Side-chain swaps in a nanobody against an anti-sigma factor antagonist

This site on the anti-sigma factor antagonist sets a strand beside a helix, and the two ask for different chemistry. The strand offers backbone groups that need hydrogen-bond partners. The helix presents an acidic residue followed by small and nonpolar side chains, so a binder has to accommodate both a charge and a greasy patch.

Target sequence: MAEQPAPREQLTATVTVHATVAHLHLSGELDMDTVPDVEAAVRTAFLGHPRIIIIEASALSFCDCAGLGALLRASRRITDTGGVFHLENPSPRLVRLAALTGTSAALGLAAPLSPPRQEPRVDAPAIGAGR

Starting nanobody (VHH): EVQLVESGGGLVQPGGSLRLSCAASGRAFDAPALGWFRQAPGKGRELVASISRTGRVTYYPDSVEGRFTISRDNAKRMVYLQMNSLRAEDTAVYYCAAGSRLLPISSFYYWGQGTQVTVSS

Backbone model:
Amino acid sequence: MAEQPAPREQLTATVTVHATVAHLHLSGELDMDTVPDVEAAVRTAFLGHPRIIIIEASALSFCDCAGLGALLRASRRITDTGGVFHLENPSPRLVRLAALTGTSAALGLAAPLSPPRQEPRVDAPAIGAGR
Amino acid sequence: EVQLVESGGGLVQPGGSLRLSCAASGRAFDAPALGWFRQAPGKGRELVASISRTGRVTYYPDSVEGRFTISRDNAKRMVYLQMNSLRAEDTAVYYCAAGSRLLPISSFYYWGQGTQVTVSS
Repeated sequence: MAEQPAPREQLTATVTVHATVAHLHLSGELDMDTVPDVEAAVRTAFLGHPRIIIIEASALSFCDCAGLGALLRASRRITDTGGVFHLENPSPRLVRLAALTGTSAALGLAAPLSPPRQEPRVDAPAIGAGR
Repeated sequence: EVQLVESGGGLVQPGGSLRLSCAASGRAFDAPALGWFRQAPGKGRELVASISRTGRVTYYPDSVEGRFTISRDNAKRMVYLQMNSLRAEDTAVYYCAAGSRLLPISSFYYWGQGTQVTVSS
């Protein structure tokens, strides 16, 4: 009785690599049963020798603490090499889970993905700008 | 005994679509990874899509992302490559392959004979 159809809550992961950026598009549910699929996708991404890992989460319909753990391990792995981790388009529930567990910064959620533009200070003599 | 047989190649107009099929028998279908490669005349063989044994993890290079989709049917022991928005530079012989990882080419150890895809007006 071990044979069963693919579960409805399965996760799929699509990996693409361009230059030093690996993009992982996750779709479905990330939990204890599907963590191995995310780990396989991360291993695949690392075969491309990335400097940046981007996990696209707009189609990620569910993520529990086991799933959060997998995302954190991916973040640690790339940052241990001196690289950068980004989590894009996380659900509000995932953002809240990261905040409640104190892991927002490790997922790149503590600051915007685009750096804020800083205007030159008005009192500083600026090179070139004449203000 | 170990066989990978491609089909579905042919001539197609730019912007058109084509679906390649690969019938895999023996140990080839049970490999950790199945993939599609292509080789244009005078060029090296390059990976265009790969898929894990469960079908849950896929890989595409940037050159085909959004245009090509790999899939597998475990009941029929088939692997497919749906190619959309075809361009002249997609002209190549396409190979089905099986291997131990989704990339790189050195991890693939069973190969089909190839099927020609020609994108021309």

Every structure and binding outcome here is computed, and none has been measured. Numbering runs sequentially along each chain, with no antibody scheme.

In the starting model, binder R56, T58 and Y60 pair backbone to backbone with target A13 and V15. Binder R56 also forms a salt bridge to target D37, and V57 packs against target D37 and A41. From CDR3, R101, L102 and L103 cover target T44 and L47. Each trial makes one swap in the parent sequence, meaning the best design so far.

Trial 1 is T58N, classed as strongly affinity-reducing by the prediction. In the parent, this CDR2 threonine bonds through its backbone to target A13 and V15 and also hydrogen-bonds to target T14. The variant has no reliable docked arrangement. Asparagine generally suits strands less well than threonine and may unsettle the pairing, but there are no new contacts to check that against.

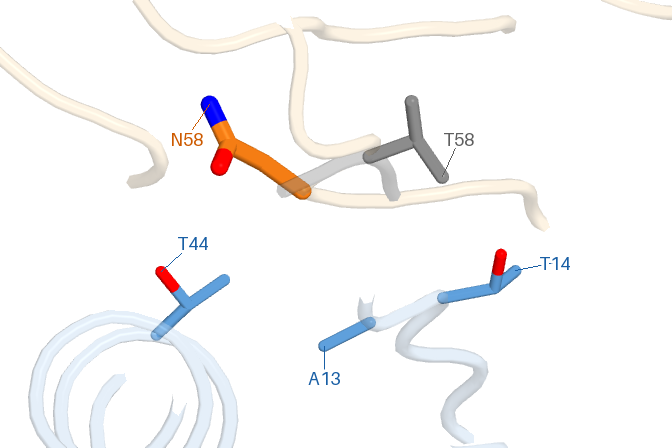
T58N laid onto the parent's pose, with the old side chain in gray, the new one in orange and target A13, T14 and T44 in blue. In every panel, a dashed line is a polar contact in that particular model; the text follows the consensus of the predictions, so the two can differ.

Trial 2 applies T54M, and binding is expected to stay about flat. Binder T54, in CDR2, only grazes target D37, while methionine makes no consistent target contact, and binder V57 slips off D37. A nonpolar side chain has little to offer a carboxylate, and there seems to be little here to lose.

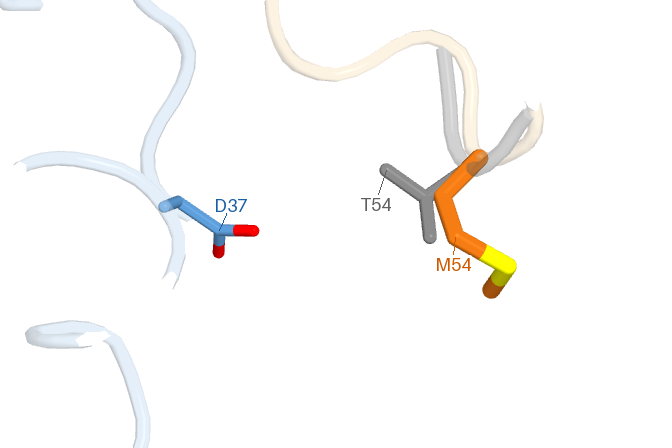
T54M near target D37.

Trial 3 examines L103E, and modelled binding is greatly diminished. The CDR3 leucine lies against target T44 and L47, whereas with glutamate the complex cannot be placed with confidence. The likely cost is replacing hydrophobic packing with a charge that must shed water and finds no countercharge on those residues.

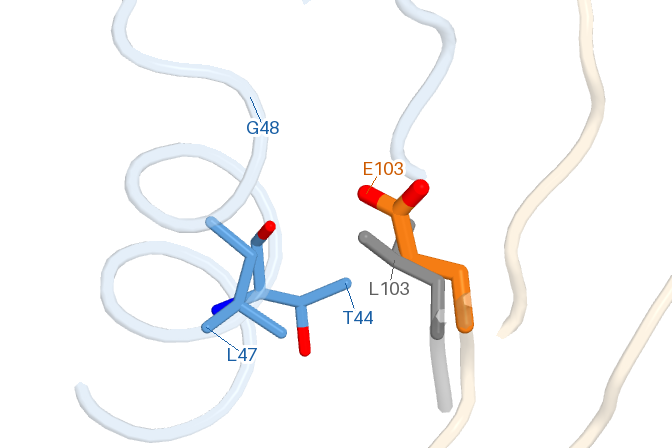
L103E with target T44, L47 and G48.

In trial 4, R56M makes predicted binding weaker. Methionine keeps this CDR2 position's backbone bond to target A13 and its packing on target D37. It loses arginine's salt bridge to D37 and all contact with target Q10. A long, flexible side chain apparently cannot do the whole job without the charged tip.

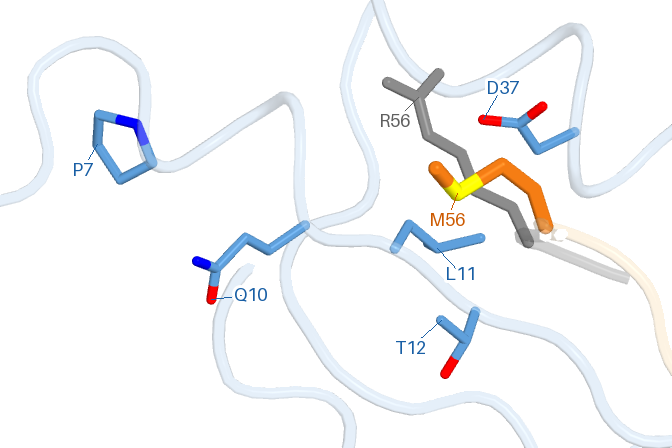
R56M with target P7, Q10, L11, T12 and D37.

In trial 5, the T54N variant is computed to be a stronger binder than the parent. Where threonine only brushed target D37, asparagine hydrogen-bonds to it. The amide plausibly has the reach to donate to the carboxylate, giving it another partner alongside binder R56. Binder V57 stops packing on D37, evidently at little cost. T54N is carried forward into the parent sequence.

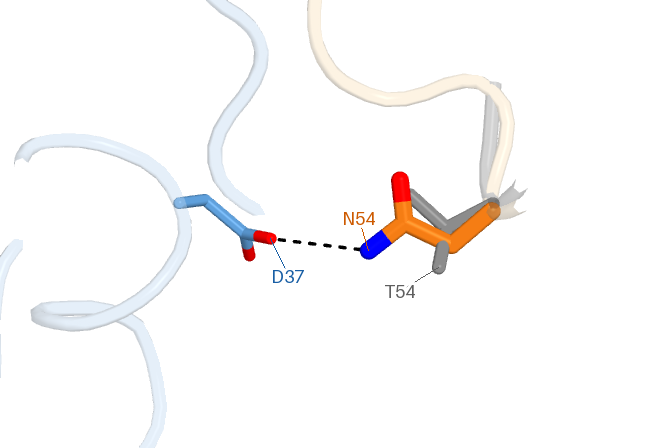
T54N beside target D37.

Trial 6 swaps in P104L, which is predicted to impair binding severely. This CDR3 proline has no lasting target contact, and leucine adds packing on target L47. Elsewhere, though, binder L103 leaves target T44 and binder R56 lets go of target Q10. Proline restricts the backbone, so my inference is that it holds the loop in a useful shape, worth more than the added contact.

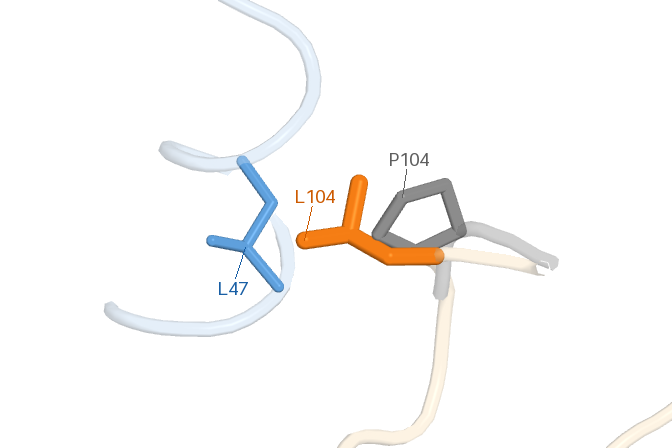
P104L near target L47.

Trial 7, L102Y, falls in the strongly affinity-reducing class by computation. Binder L102 rests on target T44, and the tyrosine variant yields no trustworthy complex. A rigid ring with a hydroxyl may fit poorly against the helix, although this swap cannot separate bulk from polarity.

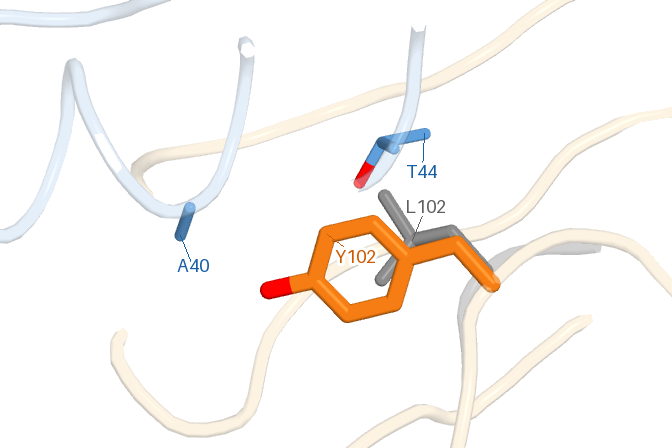
L102Y with target A40 and T44.

If R56Y is applied, as in trial 8, binding is expected to drop sharply. Tyrosine retains the hydrogen bond to target Q10, the packing on Q10 and D37 and the backbone bond to A13, and it even adds packing on target T12. What disappears is the salt bridge to D37. Together with methionine, this suggests that the charge matters more than the Q10 bond.

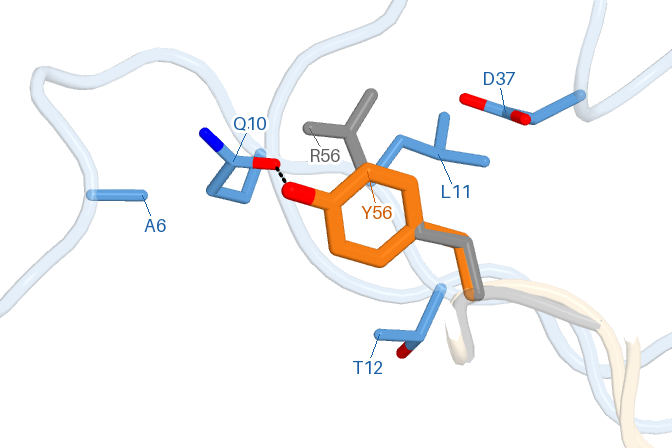
R56Y with target A6, Q10, L11, T12 and D37.

Trial 9 looks at T58K, and modelled binding is essentially unaffected. The backbone bonds to target A13 and V15 survive, while packing on target T14 replaces the hydrogen bond to it. Binder V57 also regains contact with target D37. Position 58 evidently has room for a long, charged side chain, and the parent keeps threonine.

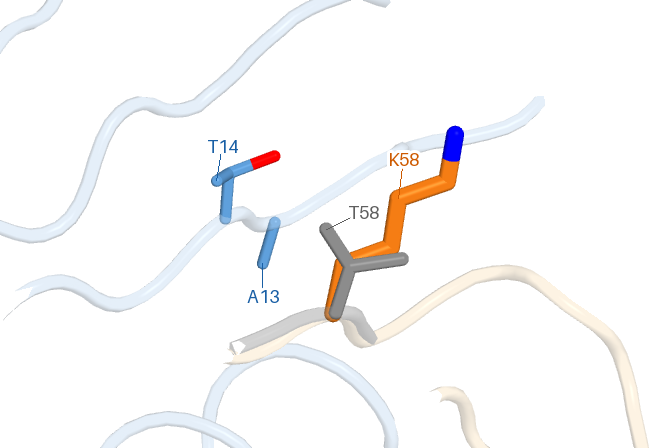
T58K with target A13 and T14.

In trial 10, T58A makes predicted binding little different. Alanine gives up the bond to target T14 but preserves the pairing with target A13 and V15, so the backbone appears to do the work here. Losing the threonine hydroxyl is therefore an unlikely explanation for T58N. That swap was made in an earlier parent, and the contacts leave its large penalty unexplained.

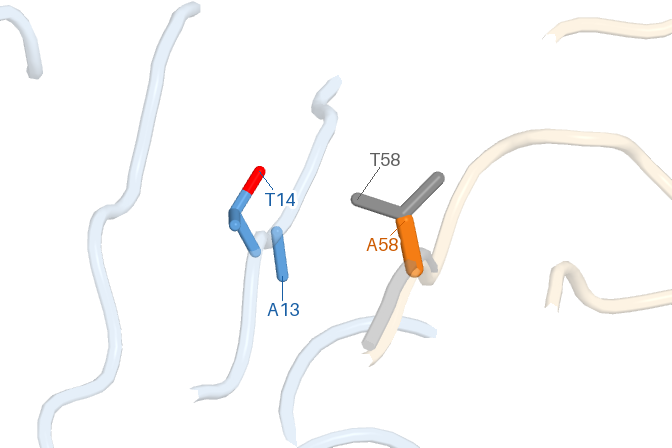
T58A with target A13 and T14.

The N54S variant of trial 11 is modelled as a weaker binder than the parent. The hydrogen bond to target D37 fades to a glancing touch, much as with the original threonine. Binder R56, V57 and Y59 pick up packing on target L11, D37 and T44 respectively, without making up the difference. Serine is probably too short, which supports crediting asparagine's gain to its bond with D37.

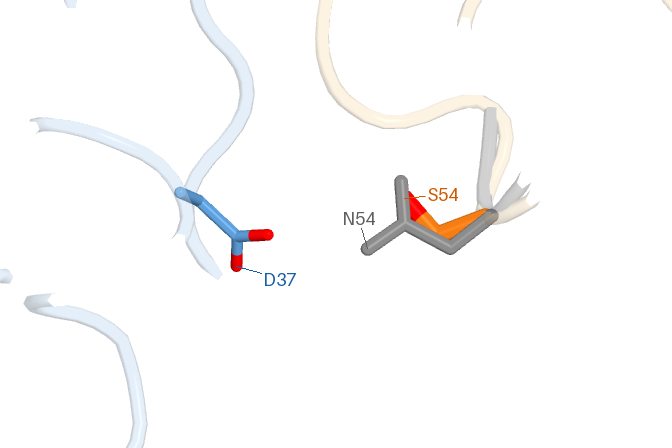
N54S beside target D37.

Trial 12 puts in R56F, a change computed to impair binding heavily. Phenylalanine still packs on target Q10 and D37 and keeps the backbone bond to A13, but it forms neither the salt bridge nor the Q10 hydrogen bond. All the neutral replacements tried here lose ground. The rings take the larger penalties, perhaps because they adapt less easily than methionine, though methionine was tested in a different parent.

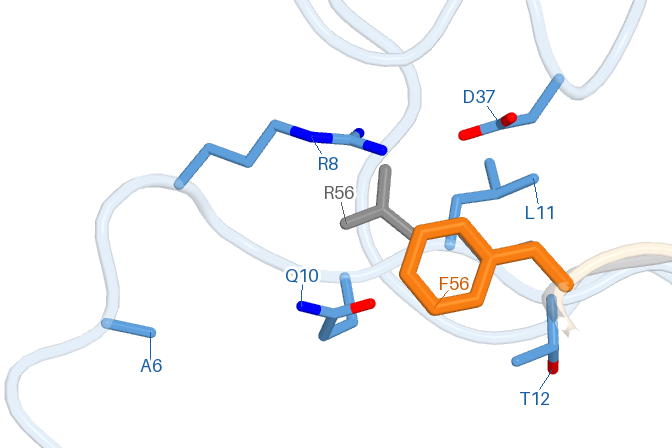
R56F with target A6, R8, Q10, L11, T12 and D37.

Trial 13 is R101K, which the prediction classes as roughly affinity-neutral. Arginine and lysine both pack on target L47 from this CDR3 position. Since leucine cannot pair with a charge, the contact presumably uses the hydrocarbon stretch they share. Arginine stays in the parent.

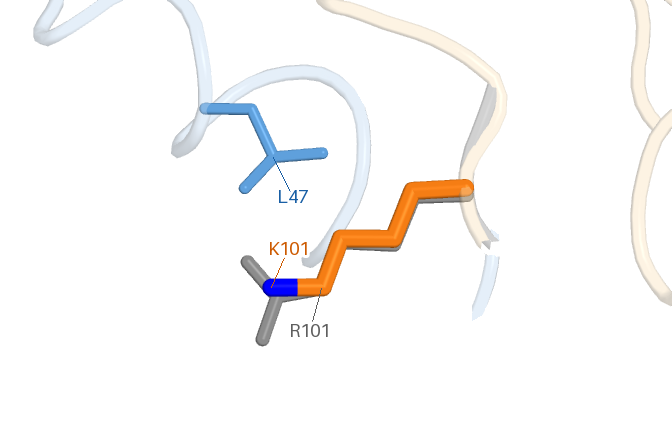
R101K against target L47.

With R101T applied in trial 14, binding is expected to go up. Threonine packs on target L47 as arginine did, and binder L103 loses its contact with target T44, so the contacts alone do not explain the gain. A compact, neutral side chain may cover L47 at less cost in flexibility and desolvation than arginine or lysine. R101T joins T54N in the parent sequence.

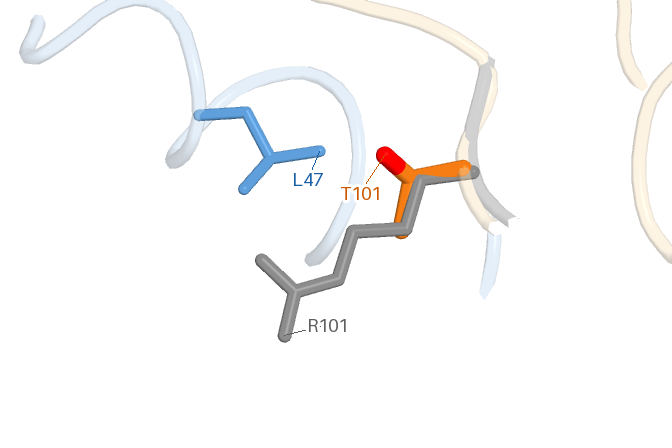
R101T against target L47.

Trial 15 tests T101G, and computed binding is diminished. Glycine loses the packing on target L47, and renewed contacts from binder V57 to target D37 and binder L103 to target T44 do not compensate. Position 101 seems to need enough side chain to reach L47, and glycine may also loosen the loop.

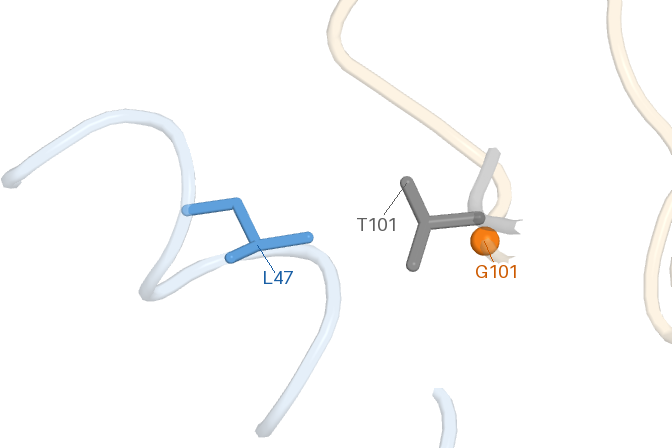
T101G near target L47.

In trial 16, V57E makes predicted binding much weaker. The parent's CDR2 valine sits on target A41, and the glutamate variant has no dependable binding pose. An acid here would probably be partly buried against alanine and lie close to target D37, both of which are unfavorable.

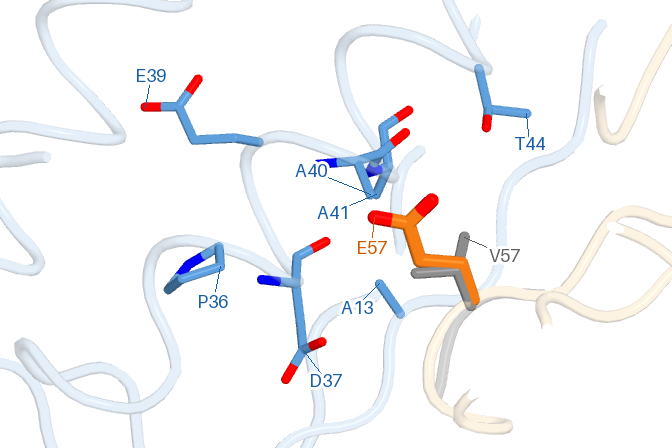
V57E laid onto the parent's pose, with target A13, P36, D37, E39, A40, A41 and T44.

The V57S variant in trial 17 is predicted to be a far weaker binder than the parent. Once valine's packing on target A41 is removed, the model again fails to settle on a convincing complex. Serine is small and uncharged, so charge and crowding cannot account for both results at this position. The shared loss is a nonpolar, branched side chain that suits both the A41 contact and a strand-like backbone.

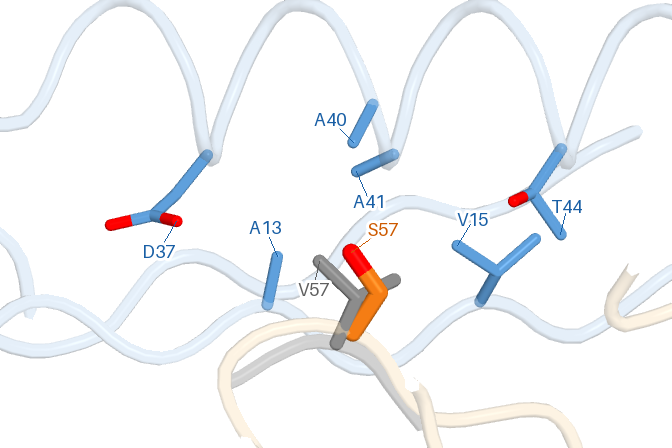
V57S laid onto the parent's pose, with target A13, V15, D37, A40, A41 and T44.

Trial 18 brings in L102F, which is modelled to impair binding greatly. Phenylalanine packs on target T44 as leucine does, and binder V57 and L103 regain target D37 and T44 respectively. However, binder T101 comes off target L47. With tyrosine also faring badly, the ring itself is the likelier problem than the hydroxyl, perhaps because its bulk shifts the loop.

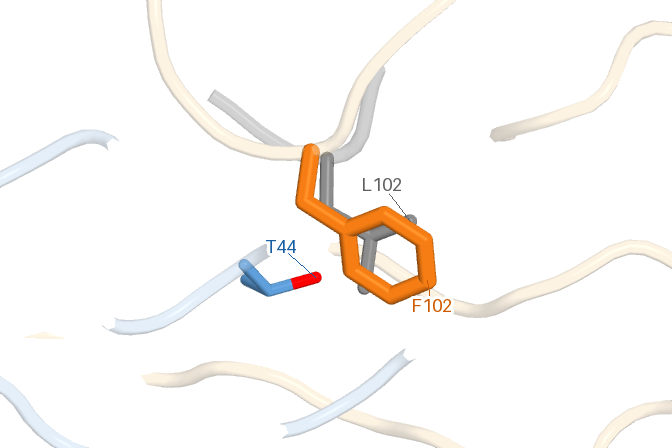
L102F against target T44.

The best design overall is T54N/R101T, predicted to bind far better than the starting nanobody and with a confidently modelled interface. Each swap gave its own gain when introduced.

Final sequence: EVQLVESGGGLVQPGGSLRLSCAASGRAFDAPALGWFRQAPGKGRELVASISRNGRVTYYPDSVEGRFTISRDNAKRMVYLQMNSLRAEDTAVYYCAAGSTLLPISSFYYWGQGTQVTVSS

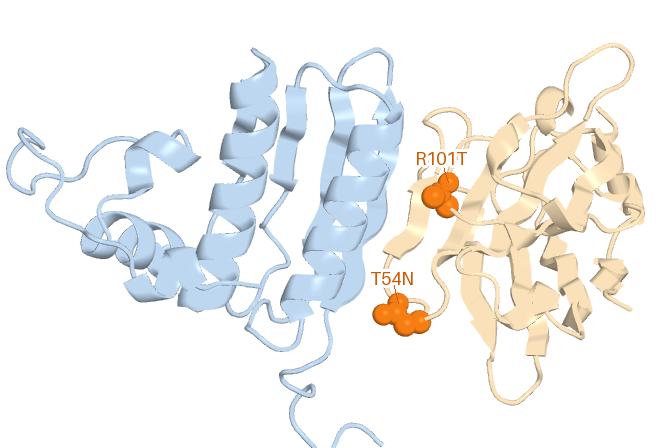
The whole final complex, with the target in pale blue, the binder in pale orange and the side chains of T54N/R101T as orange spheres.

Along the target's strand, the predictions favor keeping the backbone pairing of binder positions 56, 58 and 60 with target A13 and V15. Position 58 accepts threonine, lysine or alanine, while asparagine fared badly. Binder Y59, Y60, D62 and E65 extend the interface over target T14 to H18, but they were never varied, so their preferences are unknown.

At target D37, the predictions favor arginine at binder position 56 for the salt bridge and asparagine at 54 for a hydrogen bond. Along the rest of the helix they favor compact packing, with binder V57 on target A41, L102 on target T44, and T101 and L103 on target L47, supported by proline at binder position 104.

The changes they disfavor in the binder are neutral replacements at 56, serine in place of asparagine at 54, polar or acidic residues at 57, glycine at 101, aromatic rings at 102, an acid at 103 and leucine at 104. Several variants add contacts and still lose predicted affinity, so the chemistry and fit of each contact are a better guide here than how much of the target is touched.